# Mutating a nanobody against a CRP-like cAMP-binding protein

The target was a CRP-like cAMP-binding protein from Actinomycetes. The site combined an N-terminal loop and its adjoining helix with a group of beta strands, where hydrophobic side chains lay among charged ones.

Target sequence: MPIAAFGDHAPGSSHTVRDREPTAMPLPGLLSRLQLFRGLTPDQLRAVAAGCRFVALDRGEIVFHQGDPVRGFFFVLRGQVQITVSTPDGARKVMEIIREGEGFGEAVVFEGIDYPVTATALARTELLAVSSAAVLGLLDRDPGFARRMLANMAGRLRGLVQDVKSYSLRSSAQRVVGLLLSEAEAYGTPRGEVRLPARKQVLASRLNLAPETFSRVLHDLSADGLISVDGHRITLHDVPRLAARLE

Starting nanobody: QVQLVESGGGLVQAGDSLRVSCAGSGFNYSRYMLGWFRQAPGKEREFVASILASGLTFYADSVRGRFTISRDNAESMMYLQMNSLKPEDTAVYYCAAEKLVTASSAFPPPEQYWGQGTQVTVSS

Residues are numbered sequentially along each chain, rather than by an antibody scheme. All structures were predicted, and the binding outcomes were computed from them, not measured.

At the start, the binder's CDR3 ran along target residues R53 to A56, its CDR2 met target R78 and E126, and its framework touched the N-terminal loop. Each mutant was compared with the parent, the best design up to that point.

## P108D and P110E

In the P108D/P110E mutant, the binder's predicted hold on the target was far weaker. In CDR3, D108 kept the backbone hydrogen bond to target R53 and added a salt bridge to target R71, while E110 turned a glancing contact with R53 into another salt bridge. But the pose shifted, and contacts with target E126 and M25 were lost. Removing two prolines may have loosened the loop more than the charge pairs could repay.

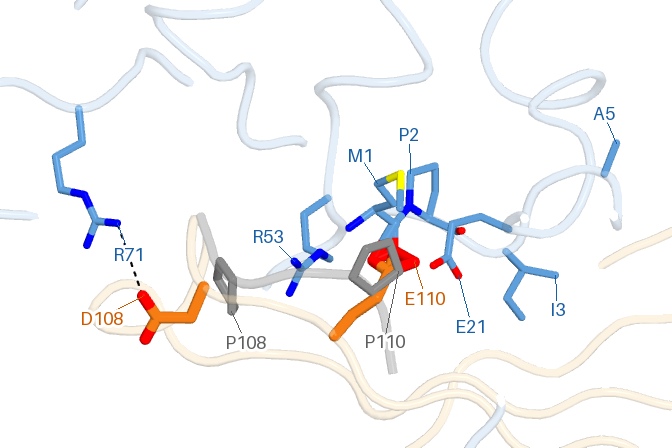
P108D and P110E near target R53 and R71, with old side chains in gray, new ones in orange and target residues in blue. Here and below, any dashes link polar atoms that lie close in one sampled model; only those that persist from model to model count as bonds in the text.

## L52F and V101L

The binder bearing L52F and V101L was predicted to engage the target about as tightly as the parent. F52 in CDR2 still lay against target F54 and E126 and also reached L77. L101 in CDR3 preserved valine's contacts, including backbone hydrogen bonds to target F54 and A56. The extra bulk brought no clear benefit, so the parent stayed.

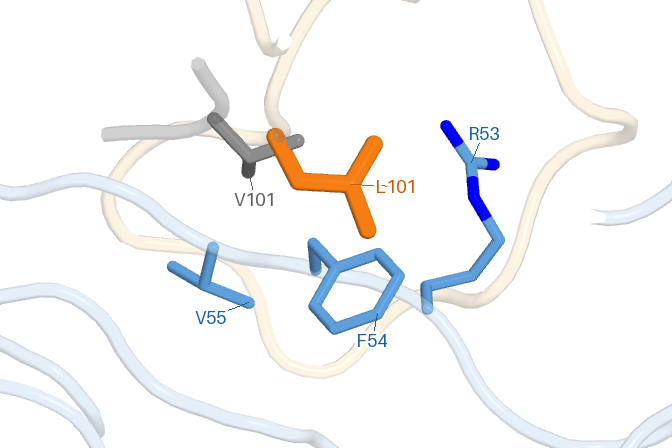
V101L beside target R53, F54 and V55.

## L52V and S54D

The L52V/S54D mutant was predicted to lose much of its affinity. In the parent's CDR2, L52 rested on target F54 and E126, and S54 hydrogen-bonded to E126. The mutant could not be placed reliably, so its contacts were unknown, though an aspartate beside that glutamate might well have been repelled.

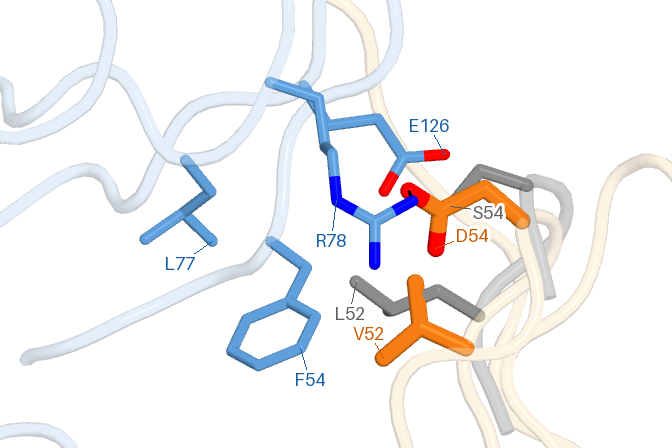
L52V and S54D with target F54, L77, R78 and E126.

## E98L and P108V

With E98L and P108V in CDR3, the binder's modelled hold was weaker. E98 had leaned on target M25, whereas L98 only grazed target T23 and F54. V108 retained the backbone bond to target R53, but binder S104 lost its bond to target V63. Either mutation could have unsettled the loop.

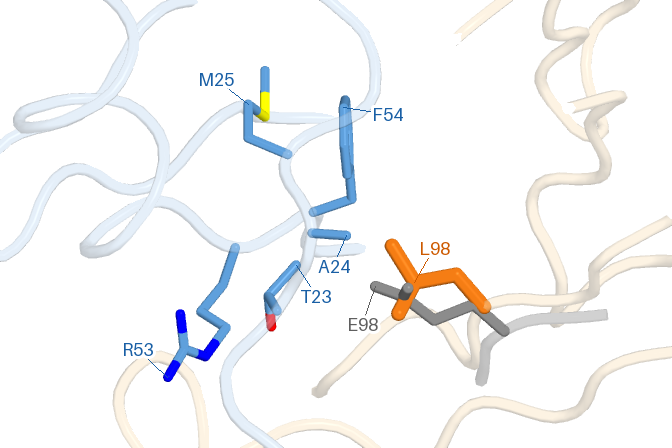
E98L near target T23, M25 and F54.

## L52W and Q112E

The binder carrying L52W and Q112E was expected to engage the target far less tightly than the parent. L52 had sat against target F54 and E126, while Q112 in CDR3 had just brushed target A24. Tryptophan may have been too large, but no trustworthy pose emerged to check that idea.

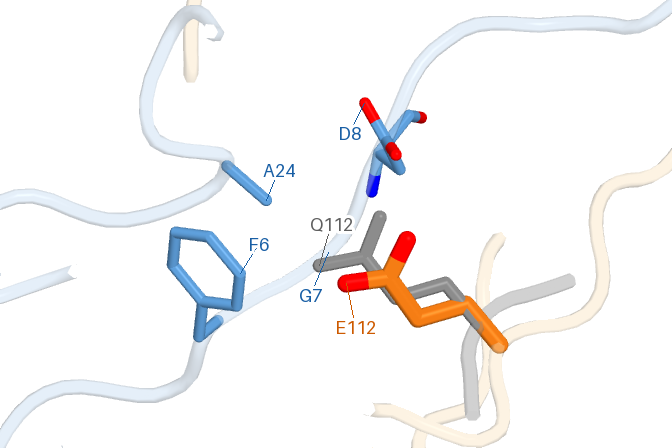
Q112E with target F6, G7, D8 and A24.

## S54I and L56D

The S54I/L56D mutant suffered a large drop in predicted affinity. I54 kept the backbone bond to target E126 but had no hydroxyl to make serine's side-chain bond. D56, also in CDR2, skimmed target L77 as leucine had. The missing bond and a charge beside a hydrophobic residue were both plausible costs.

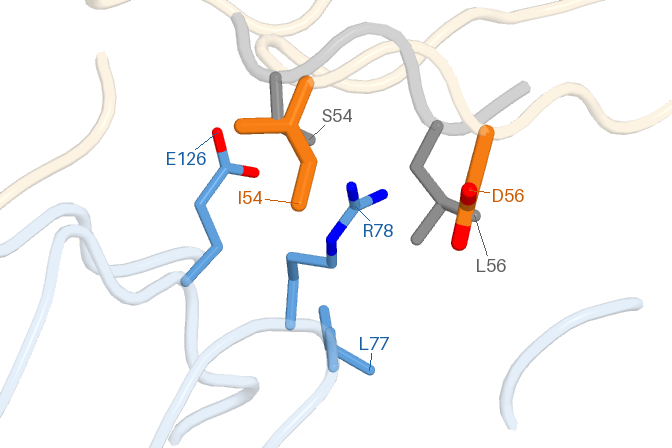
S54I and L56D beside target L77, R78 and E126.

## E98N and P108N

In the E98N/P108N mutant, the computed hold on the target was far weaker. N98 gave up the packing on target M25 and found no steady partner. N108 kept the backbone bond to target R53, but hydrogen bonds to target E126 and V63 disappeared elsewhere, suggesting a disturbance beyond the mutated sites.

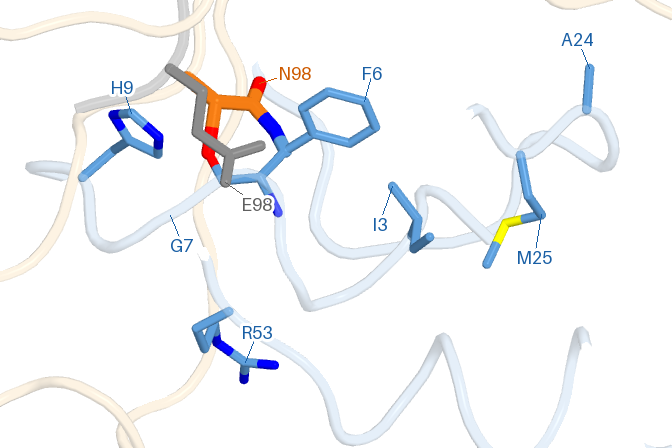
E98N near target A24, M25 and R53.

## S50D and S104I

The binder bearing S50D and S104I was predicted to engage less tightly than the parent. In CDR3, I104 traded serine's hydrogen bond to target V63 for packing on target V55 and A129 and a backbone bond to R71. Position 50 in CDR2 hardly touched the target either way, so its new charge may have gone uncompensated. Binder A53 also lost its bond to target E126.

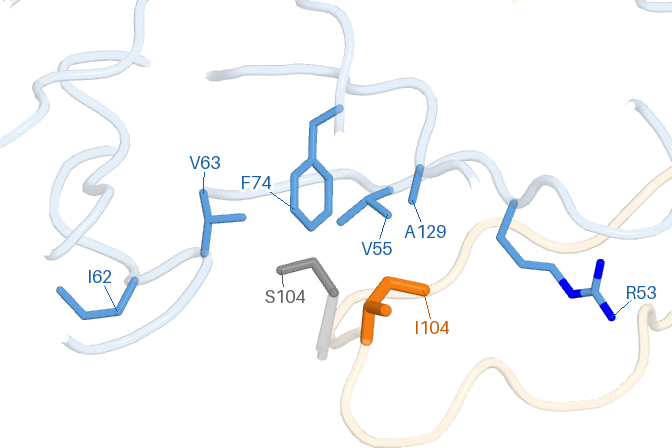
S104I among target V55, V63 and A129.

## V101L and S105D

The V101L/S105D mutant was predicted to gain affinity, and it replaced the starting design as parent. L101 made the same contacts as valine. Farther along CDR3, where serine had scarcely reached the target, D105 formed a salt bridge with target R71, despite lying near target D68. That bridge was a plausible contributor, although the mutations came together and the shifted pose also added packing on target L77 and P22.

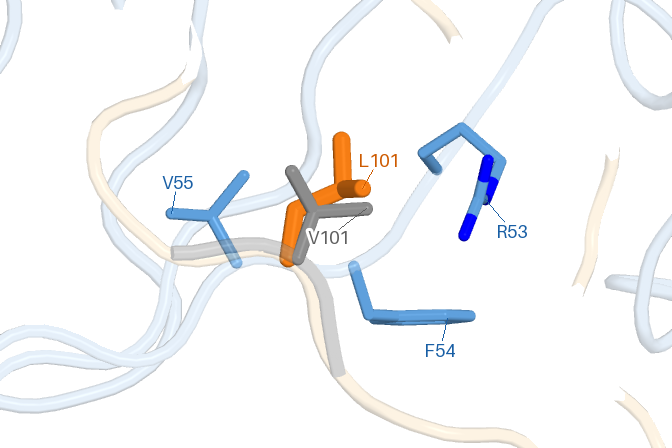
V101L alongside target R53, F54 and V55.

## E98W and D105W

With E98W and D105W, the binder's predicted hold was much weaker. In the new parent, E98 and D105 formed salt bridges with target R53 and R71, respectively. W98 lay on target A24 and M25, and W105 on R71, but aromatic packing apparently could not replace the two charge pairs.

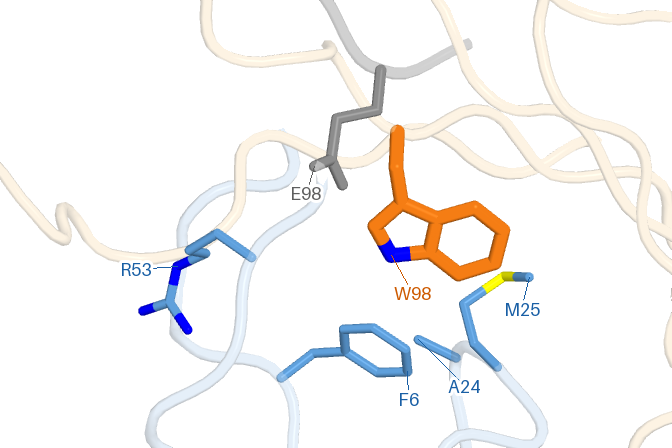
E98W near target A24, M25 and R53.

## L34Y and L52I

The binder carrying L34Y and L52I was modelled as engaging less tightly than the parent. Position 34 in CDR1 remained at the fringe of target M25. I52 still met target F54 and E126, but both it and binder L56 lost touch with target L77. Isoleucine's branching may have fitted poorly, or tyrosine may have displaced the loops.

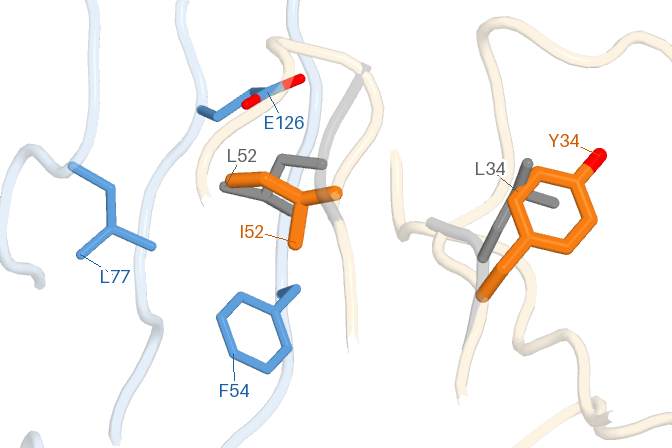
L52I and L34Y with target F54, L77 and E126.

## T102L and P110K

The T102L/P110K mutant was expected to lose affinity. In CDR3, position 102 stayed marginal to the interface, and K110 rested on target R53 as proline had. Binder Q112 lost contact with target P22. A flexible, positive lysine beside an arginine may have been unfavorable, though the contacts gave no firm explanation.

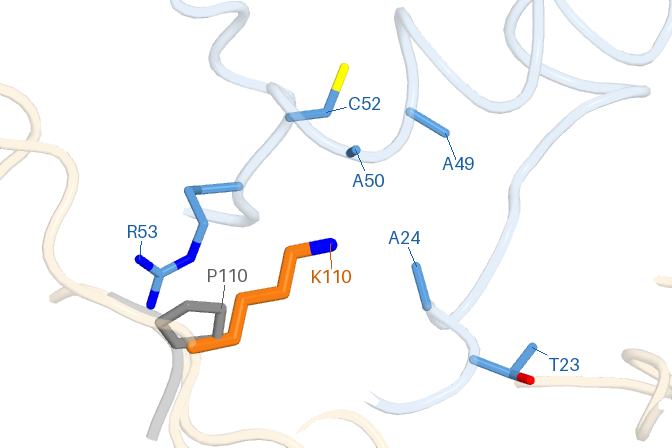
P110K near target T23, A24 and R53.

## A53P and P108A

In the A53P/P108A mutant, the predicted hold was stronger, and both mutations were carried forward. P53 in CDR2 gave up a backbone bond to target E126, while A108 kept its own to target R53. As the pose shifted, binder F107 gained packing on target G72 and F74. A small neighbor may have let that ring settle, or the new proline may have steadied CDR2.

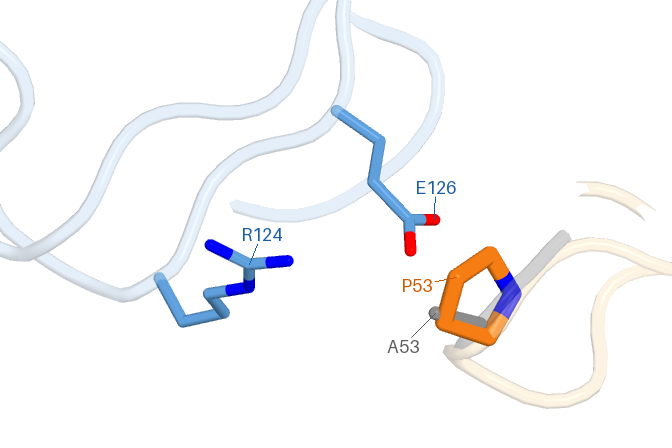
A53P beside target R124 and E126.

## N28T and E111D

The binder bearing N28T and E111D was predicted to engage about as tightly as the parent. Neither position 28 in CDR1 nor 111 in CDR3 had a lasting target contact before or after, which probably explained the indifference. Neither mutation was kept.

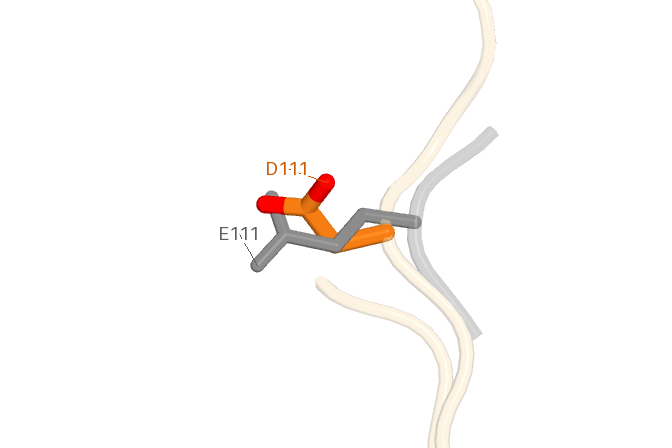
E111D, with the old binder laid onto the new pose and no target residue close enough to draw.

## P109E and Q112L

The P109E/Q112L mutant gained predicted affinity and became the parent. In CDR3, E109 made a salt bridge with target R53, which proline had only grazed. L112 exchanged glutamine's hydrogen bond to the target T23 backbone for packing along target P22, T23, A24 and M25. An acid by an arginine and a leucine on a largely nonpolar loop could both have helped, as could a new salt bridge from binder R45 to target E21.

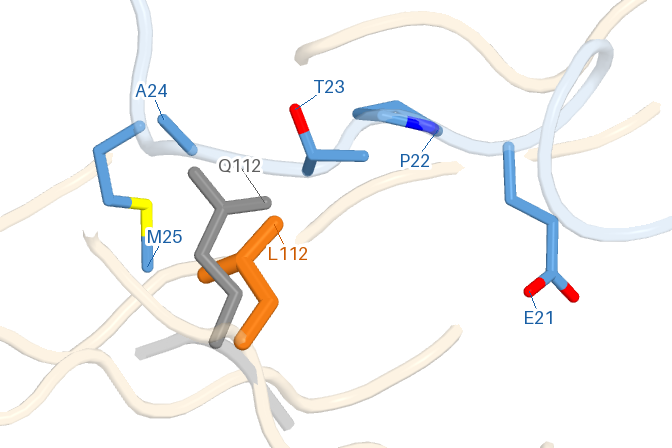
Q112L along target residues E21 to M25.

## M33L and Y59F

With M33L and Y59F, the binder's computed hold was essentially unchanged, and the parent stayed. L33 in CDR1 covered target M25 and F54 as methionine had, while position 59 in CDR2 still only brushed target P28. Both conservative swaps seemed to be tolerated.

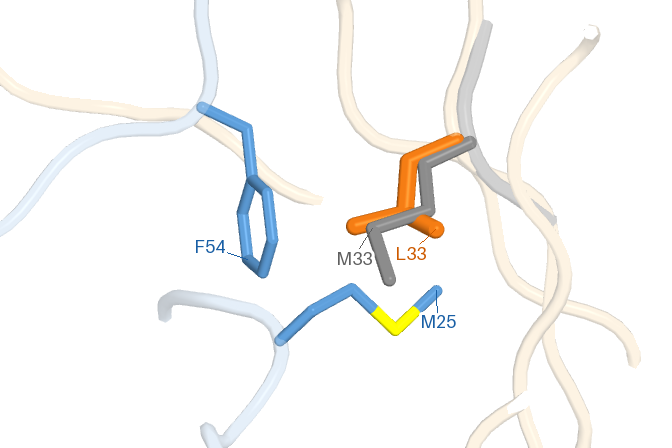
M33L beside target M25 and F54.

## S54Y and A108E

The binder carrying S54Y and A108E was predicted to engage far less tightly than the parent. Y54 reached target R124 but lost serine's side-chain bond to target E126, and binder S30 and R31 lost hydrogen bonds too. E108 kept the backbone bond to target R53 without adding a salt bridge. Either position may have been too cramped for a larger residue.

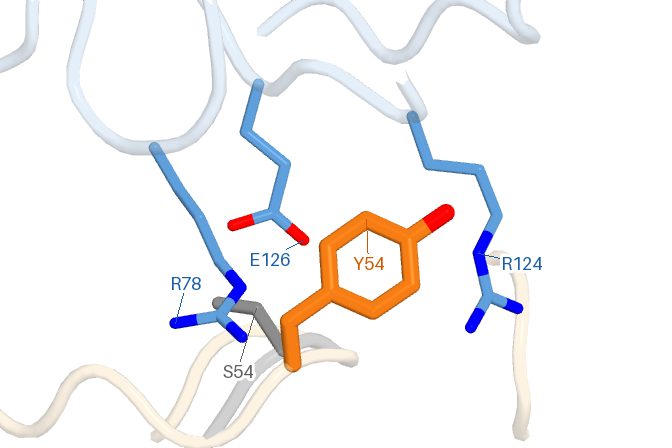
S54Y with target R78, R124 and E126.

## The design with A53P, V101L, S105D, P108A, P109E and Q112L

The best design overall carried these six mutations. It was predicted to bind far better than the starting nanobody, and its interface was modelled with confidence.

Final nanobody: QVQLVESGGGLVQAGDSLRVSCAGSGFNYSRYMLGWFRQAPGKEREFVASILPSGLTFYADSVRGRFTISRDNAESMMYLQMNSLKPEDTAVYYCAAEKLLTASDAFAEPELYWGQGTQVTVSS

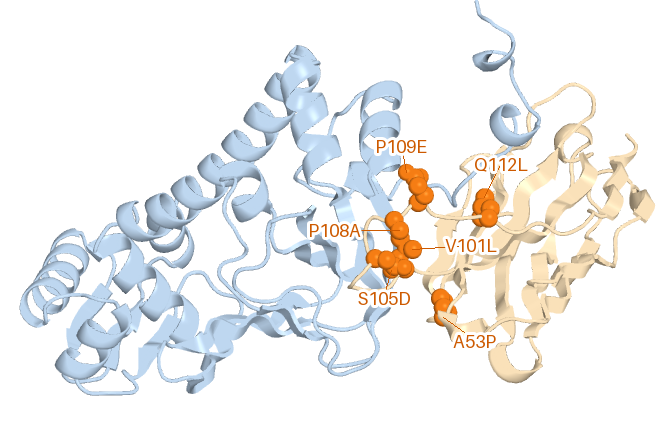
The final complex, with the target in pale blue, the binder in pale orange and side chains that differ from the start as orange spheres.

## What this target wanted from a binder

The predictions favored a CDR3 that paired its backbone with target F54 and A56 through valine or leucine at 101, supported by hydrophobic L100 and aromatic F107. Leucine at 112 joined binder M33, F37 and F47 in covering the target's N-terminal loop. Acids at binder 105 and 109, near target R71 and R53, accompanied gains, although only the E109 salt bridge appeared in the final interface.

They also favored keeping the binder's small, hydrogen-bonding S54 against target E126, glutamate at 98 beside target M25, leucine or phenylalanine at 52, and a compact residue at 108, with alanine there and proline at 53 the preferred pairing.

The binder changes to avoid, by these predictions, were replacing S54 or E98, putting valine, isoleucine or tryptophan at 52, using branched or polar residues at 108, and placing either charge at 110. Because mutations came in pairs, these preferences remained inferences. New salt bridges or extra packing alone did not guarantee better predicted binding, and often came with lost contacts elsewhere.